The starting design was a 92-residue minibinder that sat with its β-sheet and neighbouring loops against an ArsR family transcriptional regulator. All structures here were modelled, so every effect on binding is a prediction rather than a measurement.

Target sequence: MSASEPLRQETNERGTWDDVRDLPPSAKLVAKVLEYNDTMTQQQLADETLLPSRTVRYALNRLDEENVIDSRFSFSDARKRLYSLDIQS

Starting design: SEKYRSKYALVSQEKDESGEEMVMIFSKDERFYRELYKALKEAGFDDLFEMQPKSEKYLDPDGFRYSVFVYSDDEKLFEKVKKIAEKVAKNL

In silico complex, binder last:
Amino acid sequence: MSASEPLRQETNERGTWDDVRDLPPSAKLVAKVLEYNDTMTQQQLADETLLPSRTVRYALNRLDEENVIDSRFSFSDARKRLYSLDIQS
Amino acid sequence: SEKYRSKYALVSQEKDESGEEMVMIFSKDERFYRELYKALKEAGFDDLFEMQPKSEKYLDPDGFRYSVFVYSDDEKLFEKVKKIAEKVAKNL
Repeated sequence: MSASEPLRQETNERGTWDDVRDLPPSAKLVAKVLEYNDTMTQQQLADETLLPSRTVRYALNRLDEENVIDSRFSFSDARKRLYSLDIQS
Repeated sequence: SEKYRSKYALVSQEKDESGEEMVMIFSKDERFYRELYKALKEAGFDDLFEMQPKSEKYLDPDGFRYSVFVYSDDEKLFEKVKKIAEKVAKNL
């Protein structure tokens, strides 16, 4: 990080729906699918949203940057990743 | 599939749950992880996915906390990622 860049203040607060409002439509769609489902895999998200897998990964990265999702490995398979909404009402 | 182990990381080429090829990088070292992610982006990889499981229950079987998943159509994906990881390790 160069000395000329503003320092970003870190926070551990969960994001809100206002933080999602300006994200791309793909991220909003993924967030809504997670809202109506508990925990989902990347493949389940792709199936439910009808989005390409790469678009789902991009959407999840954007949501993660806003602190509105939680992610973890499946208990038995680190190749399988699980996601759930973690958003402040 | 190809695998590489170093002091800082496990690197392997695998298929994800949908059958898509990816390279997984696991590390216990936060500084290595941060520099690796930065180096991958600088090298032009634009389909990166990272995880830091918050609970020890959800860490991978060897307890690695930091992970990056690299997706690319490049036939030499593993070789390129391995070289970047080696270069990052040398500069720590």

The binder's fourth strand ran through the middle of the interface. Its Phe49 lay against target Leu60, Asn61, Arg81 and Tyr83, and its Met51 against target Ser71, Arg72, Phe73 and Arg81. Binder Phe26 and Phe69 also met target Phe73, while binder Glu20, Asp46 and Asp47 formed salt bridges with a target helix carrying Arg54 and Arg57. Each step below was made from, and compared with, the best design so far, called the parent.

The first step put tryptophan in place of Asp60 and serine in place of Tyr71, and gave a far poorer predicted binder. In the parent, Tyr71 had leaned on target Arg57 and hydrogen-bonded to target Arg81, while Asp60 only grazed target Phe73. Serine was probably too short to do the tyrosine's work, but the variant could not be placed reliably, so its contacts were unknown.

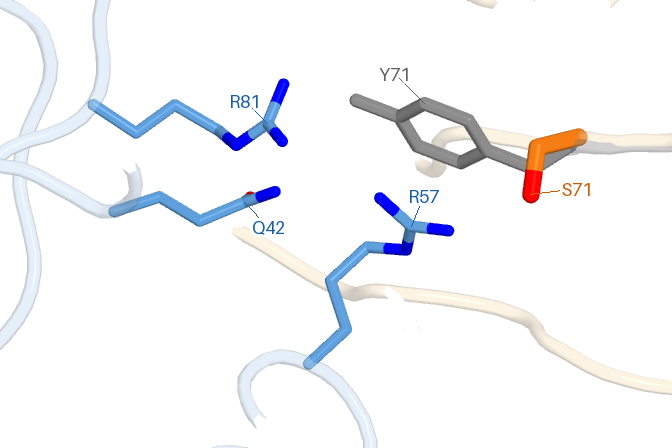
Serine in place of Tyr71, laid onto the parent's pose near target Arg57 and Arg81, with the old side chain gray, the new one orange and target residues blue. The close-ups each come from a single predicted structure, whose polar contacts are dashed; only those that persist from model to model count as bonds in the text.

Lysine in place of Glu30, with proline in place of Glu50, brought a predicted gain. Neither glutamate had done much at the interface. Lys30, on the binder's first helix, now formed a salt bridge with target Glu10, and Pro50 settled against target Leu7, as did binder Tyr33 and Tyr37. Complementary charge and nonpolar cover for the leucine may both have helped engage the target's N-terminal loop. Both replacements were carried forward.

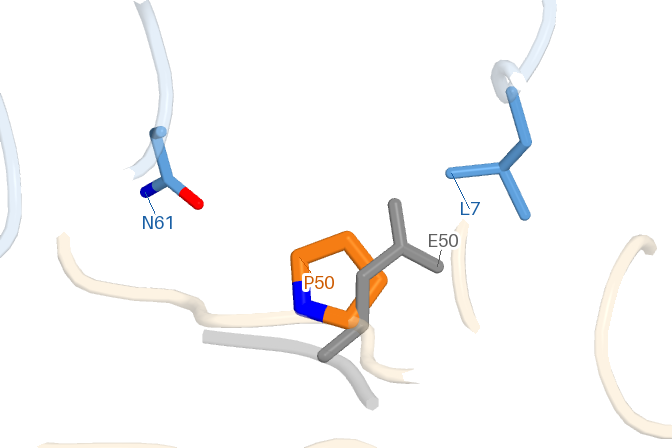
Proline in place of Glu50, with target Leu7 and Asn61.

With serine in place of Lys30 and glutamate in place of Met51, predicted affinity was much lower. Ser30 gave up the bridge to target Glu10. Glu51 hydrogen-bonded to target Ser71 and still met Arg81, but lost the methionine's contact with target Arg72 and Phe73. A carboxylate is a poor partner for an aromatic face, so either replacement could have been costly.

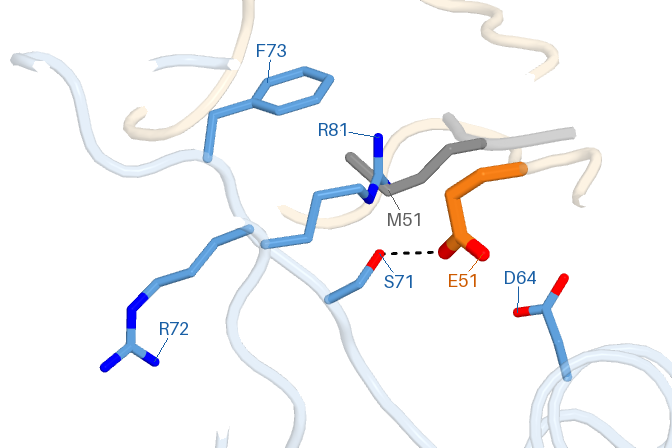
Glutamate in place of Met51, among target Ser71, Arg72, Phe73 and Arg81.

Next came methionine in place of Phe49 and glutamate in place of Tyr58, which made a better predicted binder. Met49 kept the contact with target Leu60, exchanged the ring's other partners for target Arg57, and hydrogen-bonded through its backbone to target Arg81. Glu58 lost the tyrosine's contact with target Arg72. A flexible side chain at position 49 may have let the strand settle differently, although the replacements were not tested separately. This variant became the parent.

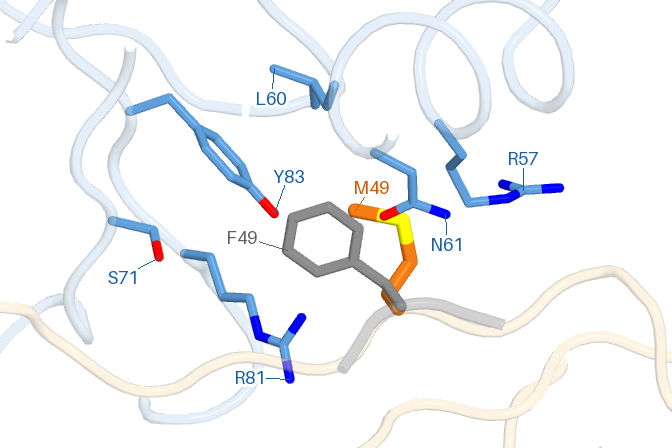
Methionine in place of Phe49, near target Arg57, Leu60, Arg81 and Tyr83.

Tryptophan in place of Arg34 and asparagine in place of Gln52 left predicted affinity about the same. Trp34 rested on target Pro6, where the arginine had used Leu7, and the shorter Asn52 lost hydrogen bonds to target Arg8 and Glu10. New packing, including binder Lys30 against target Leu7, may have offset the losses. The parent was kept.

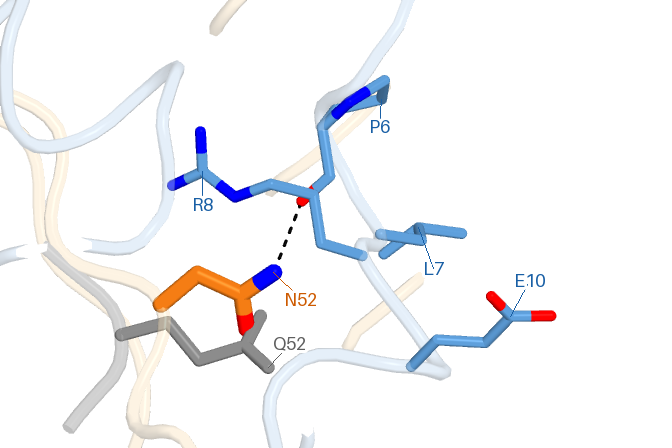
Asparagine in place of Gln52, beside target Pro6, Leu7, Arg8 and Glu10.

A predicted loss followed from histidine in place of Arg34 and asparagine in place of Asp47. His34 touched target Leu7, as the arginine had. Asn47 stayed against target Arg54 and hydrogen-bonded to Arg57, but a neutral amide could not reproduce the aspartate's salt bridges with them. The missing charge seemed the likelier cause.

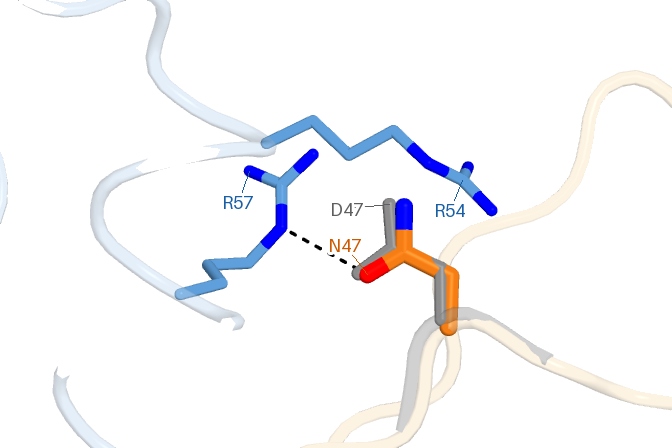
Asparagine in place of Asp47, with target Arg54 and Arg57.

Methionine in place of Pro50, together with leucine in place of Met51, made a poorer predicted binder. Met50 only brushed target Leu7, against which the proline had nestled. Leu51 retained target Ser71, Phe73 and Arg81 but no longer reached Arg72. Both new side chains were nonpolar, which suggested that shape and reach mattered along this strand as well as hydrophobicity.

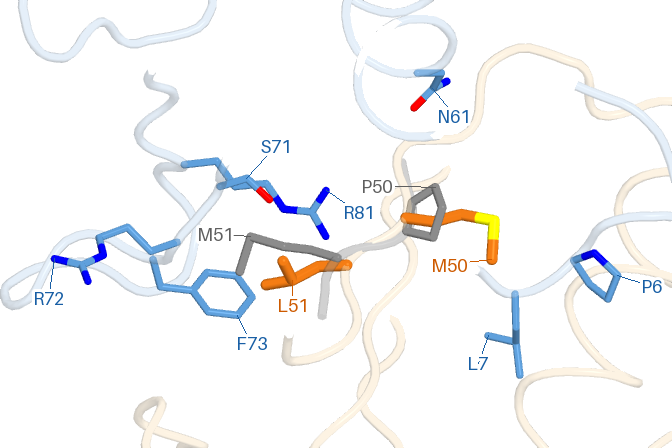
Methionine in place of Pro50 and leucine in place of Met51, near target Leu7, Ser71, Arg72, Phe73 and Arg81.

The next step placed tryptophan in place of Lys30 and aspartate in place of Met49, at a large predicted loss. Trp30 lay against target Glu5 and Pro6, abandoning the bridge to Glu10. Asp49 gained hydrogen bonds to target Gln42 and Tyr83 and a salt bridge with Arg81, but left target Arg57 and Leu60. Stripping water from a carboxylate is expensive, and the new bonds may not have repaid that cost.

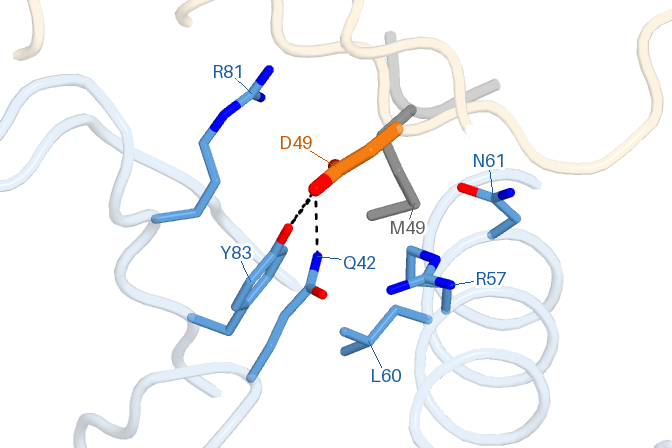
Aspartate in place of Met49, with target Gln42, Leu60, Arg81 and Tyr83.

Proline in place of Arg34 and arginine in place of Phe69 sent predicted affinity far lower. The binder shifted on the target, and Pro34 lost the contact with target Leu7. Arg69 hydrogen-bonded to the backbone of target Arg79, but brought a positive charge close to target Arg81, where a neutral ring had been. Both that repulsion and the strain of a proline within a helix were plausible causes.

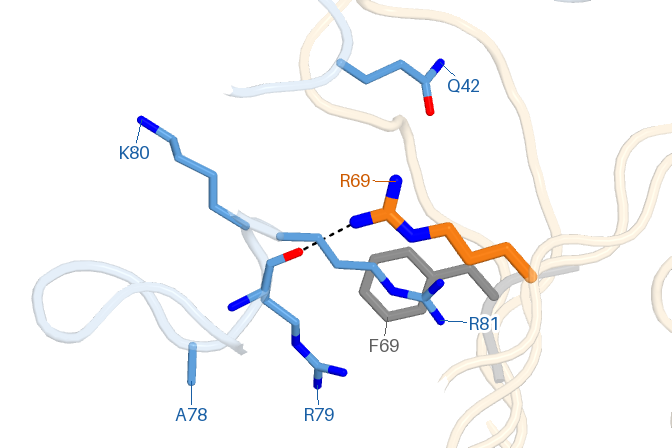
Arginine in place of Phe69, beside target Arg79 and Arg81.

The variant with methionine in place of Gln52 and phenylalanine in place of Tyr71 was a much poorer predicted binder. Met52 kept its backbone hydrogen bond to target Arg8 but lost the glutamine's bond to target Glu10, while Phe71 still rested on target Arg57. Elsewhere, binder Lys54 lost its hydrogen bond to target Asn67 and its packing with Asp70. The removed polar groups may have mattered, but these modest changes did not fully explain so large an effect.

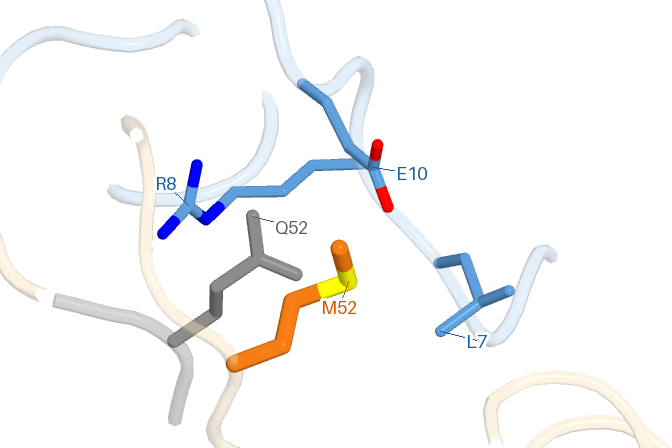
Methionine in place of Gln52, near target Leu7, Arg8 and Glu10.

Aspartate in place of both Ser18 and Met49 produced a large predicted loss. Ser18 had scarcely reached the target, whereas Asp18 hydrogen-bonded to target Ser53. Asp49 again traded packing against target Arg57 and Leu60 for polar bonds to Gln42, Arg81 and Tyr83. The same outcome with a different companion pointed toward Asp49, and illustrated that added hydrogen bonds need not raise predicted affinity.

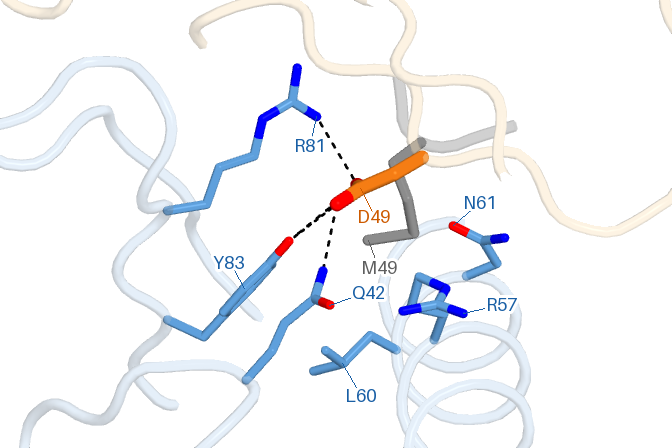
Aspartate in place of Met49, among target Gln42, Arg57, Leu60, Arg81 and Tyr83.

With phenylalanine in place of Leu48 and aspartate in place of Ser67, the design became a far poorer predicted binder. Phe48 preserved the backbone hydrogen bond to target Asn61, and Asp67 turned a hydrogen bond with target Arg81 into a salt bridge. Those contacts did not explain the result. Binder Arg34 and Lys41 did lose interactions with the target's N-terminal loop, so the bulkier ring or the new charge may have disturbed the binder's own packing.

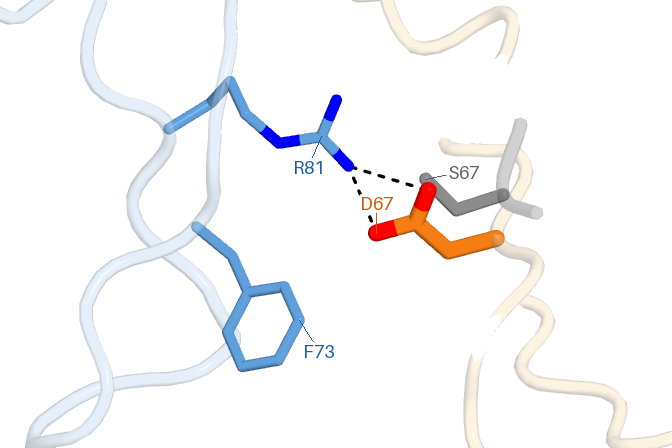
Aspartate in place of Ser67, with target Phe73 and Arg81.

Glutamine in place of Met49 and methionine in place of Leu59 made no appreciable difference to predicted affinity. Gln49 stayed against target Arg57, kept the backbone bond to Arg81, and exchanged contact with Leu60 for hydrogen bonds that included target Asn61 and Tyr83. Binder position 59 had no lasting contact either way. Position 49 thus appeared to tolerate polarity in a long, uncharged side chain. Neither replacement was retained.

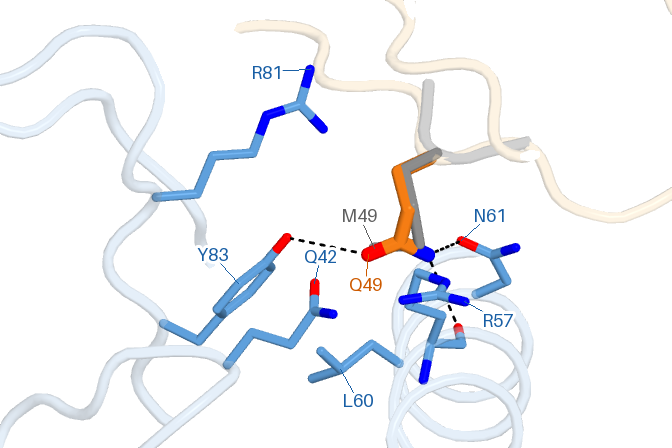
Glutamine in place of Met49, near target Arg57, Asn61, Arg81 and Tyr83.

Glutamine in place of Tyr37, paired with glutamate in place of Lys54, led to a large predicted loss. Gln37 let go of target Glu5 and Leu7. Lys54 had bridged to target Asp86 and hydrogen-bonded with Asn67, Ile69 and Asp70, whereas Glu54 merely skimmed target Arg72 and Phe73 in a shifted pose. The acidic patch probably repelled the glutamate, though losing the tyrosine could also have contributed.

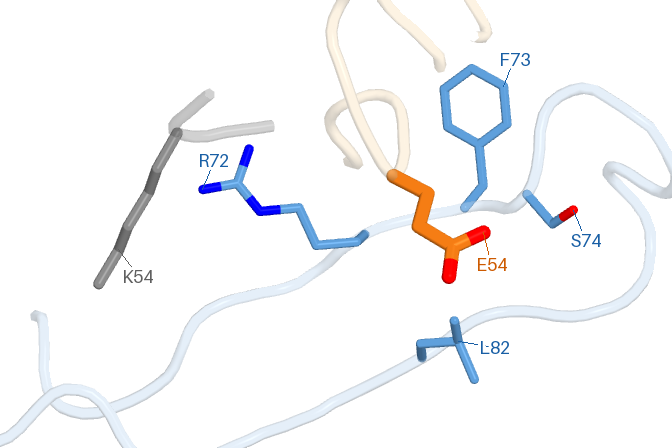
Glutamate in place of Lys54, with the old binder laid onto the new pose near target Arg72 and Phe73.

After glutamate in place of Asp47 and tyrosine in place of Arg65, predicted affinity was essentially unchanged. Glu47 maintained the salt bridges to target Arg54 and Arg57, while Tyr65 gave up one to target Glu10. Set beside the earlier asparagine, this suggested that charge mattered more than length at binder position 47. The parent stayed as it was.

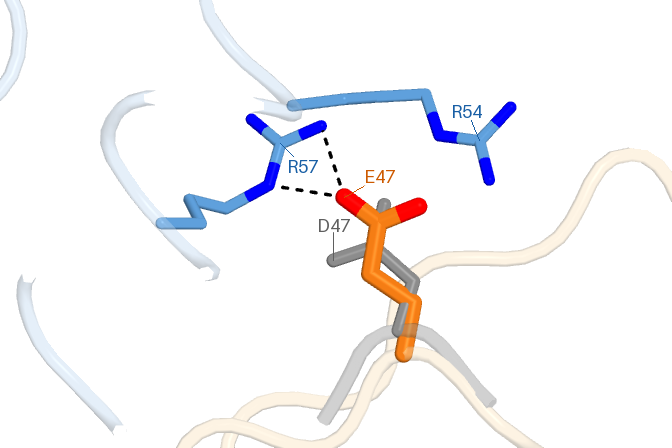
Glutamate in place of Asp47, beside target Arg54 and Arg57.

Isoleucine in place of Glu17 and leucine in place of Met51 yielded a much poorer predicted binder. Ile17 still touched target Gln43, but lost the hydrogen bond to target Thr41 and the contact with Lys80. Leu51 once more fell short of target Arg72. The longer, unbranched methionine seemed the better fit, but leucine was never tried alone and its share of the loss remained uncertain.

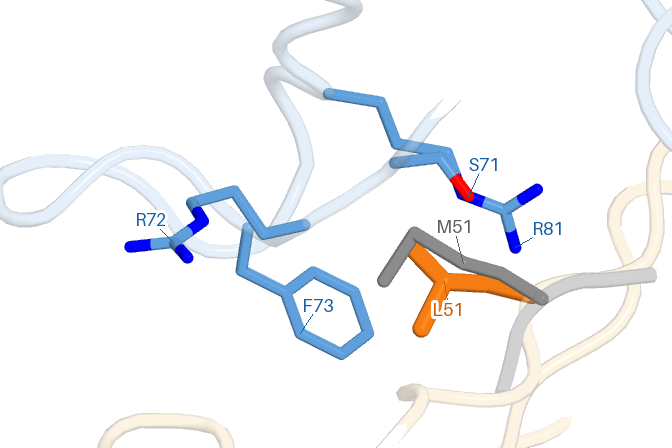
Leucine in place of Met51, among target Ser71, Arg72, Phe73 and Arg81.

With tyrosine in place of both Lys41 and Glu58, predicted affinity was higher. Lys41 had reached only target Glu5, whereas Tyr41 spread along target Ala3, Ser4 and Glu5, its broad ring plausibly offering the loop more surface to rest on. Tyr58, a return to the starting residue, made no lasting contact. Elsewhere, binder Asp16 and Tyr71 gained hydrogen bonds to target Gln42 and Arg81, respectively, while some backbone bonds disappeared. Both replacements passed into the new parent.

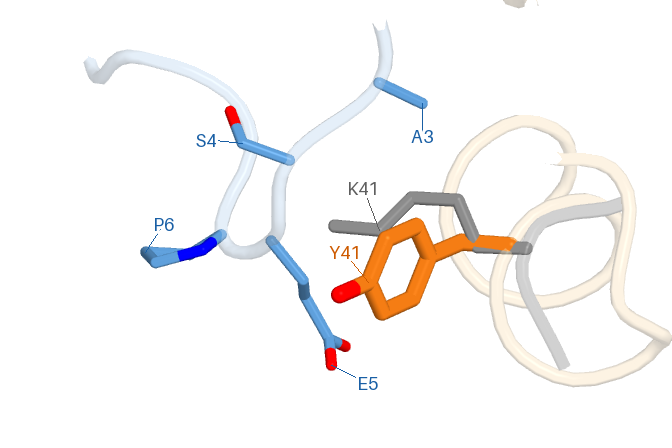
Tyrosine in place of Lys41, along target Ala3, Ser4, Glu5 and Pro6.

Lysine in place of Tyr41, with serine in place of Lys57, gave a predicted loss. Lys41 hardly reached target Glu5, and the hydrogen bonds just gained by binder Asp16 and Tyr71 vanished. Binder position 57 had no consistent contact before or after, so the result supported a role for Tyr41 without strictly isolating it.

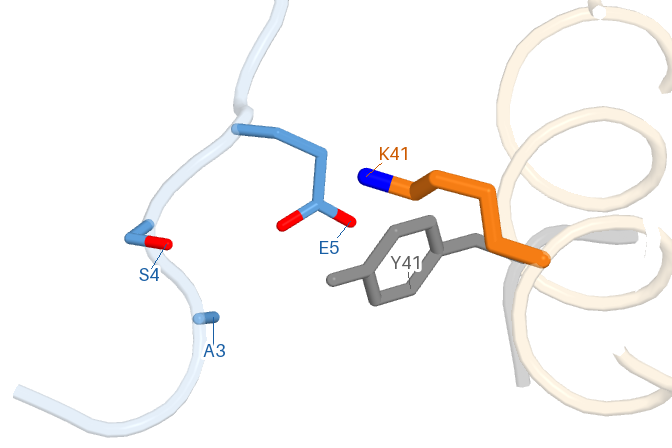
Lysine in place of Tyr41, with target Ala3, Ser4 and Glu5.

The best design overall was therefore the parent carrying Tyr41, a far better predicted binder than the start, with a confidently modelled interface. It differed from the start by Lys30, Tyr41, Met49 and Pro50.

Final design: SEKYRSKYALVSQEKDESGEEMVMIFSKDKRFYRELYKALYEAGFDDLMPMQPKSEKYLDPDGFRYSVFVYSDDEKLFEKVKKIAEKVAKNL

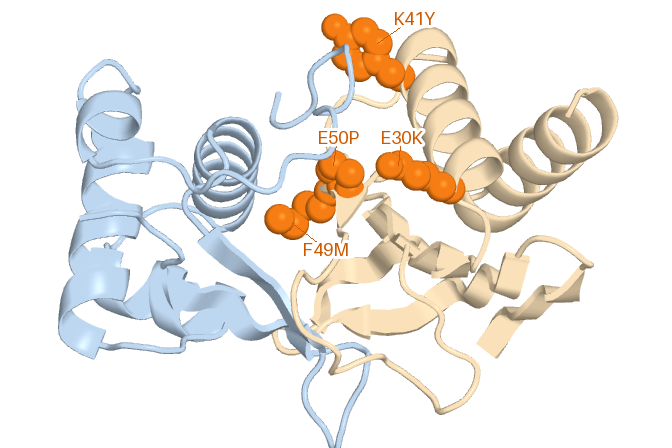
The whole final complex, with the target pale blue, the binder pale orange and the side chains that differ from the start as orange spheres.

Against this target, the predictions favored an uncharged centre on the binder's fourth strand: flexible methionine at 49, with glutamine tolerated, proline at 50 against target Leu7, and methionine at 51 reaching target Arg72 and Phe73. Around it they favored aromatic side chains, with binder Phe69 and Tyr71 beside target Arg81, and tyrosines at 33, 37 and 41 supporting the target's N-terminal loop. At the edges they favored matched charges: an acid at binder position 47 for target Arg54 and Arg57, lysine at 30 for target Glu10, and lysine at 54 for target Asp70 and Asp86. Binder Glu17 and Gln52 supplied hydrogen bonds to target Thr41 and Glu10.

Because replacements came in pairs, these preferences remained inferences. The binder changes that the predictions argued against were aspartate at 49 or 67, even with a salt bridge on offer, glutamate or leucine at 51, a positive charge at 69, a negative charge at 54, and proline within the first helix.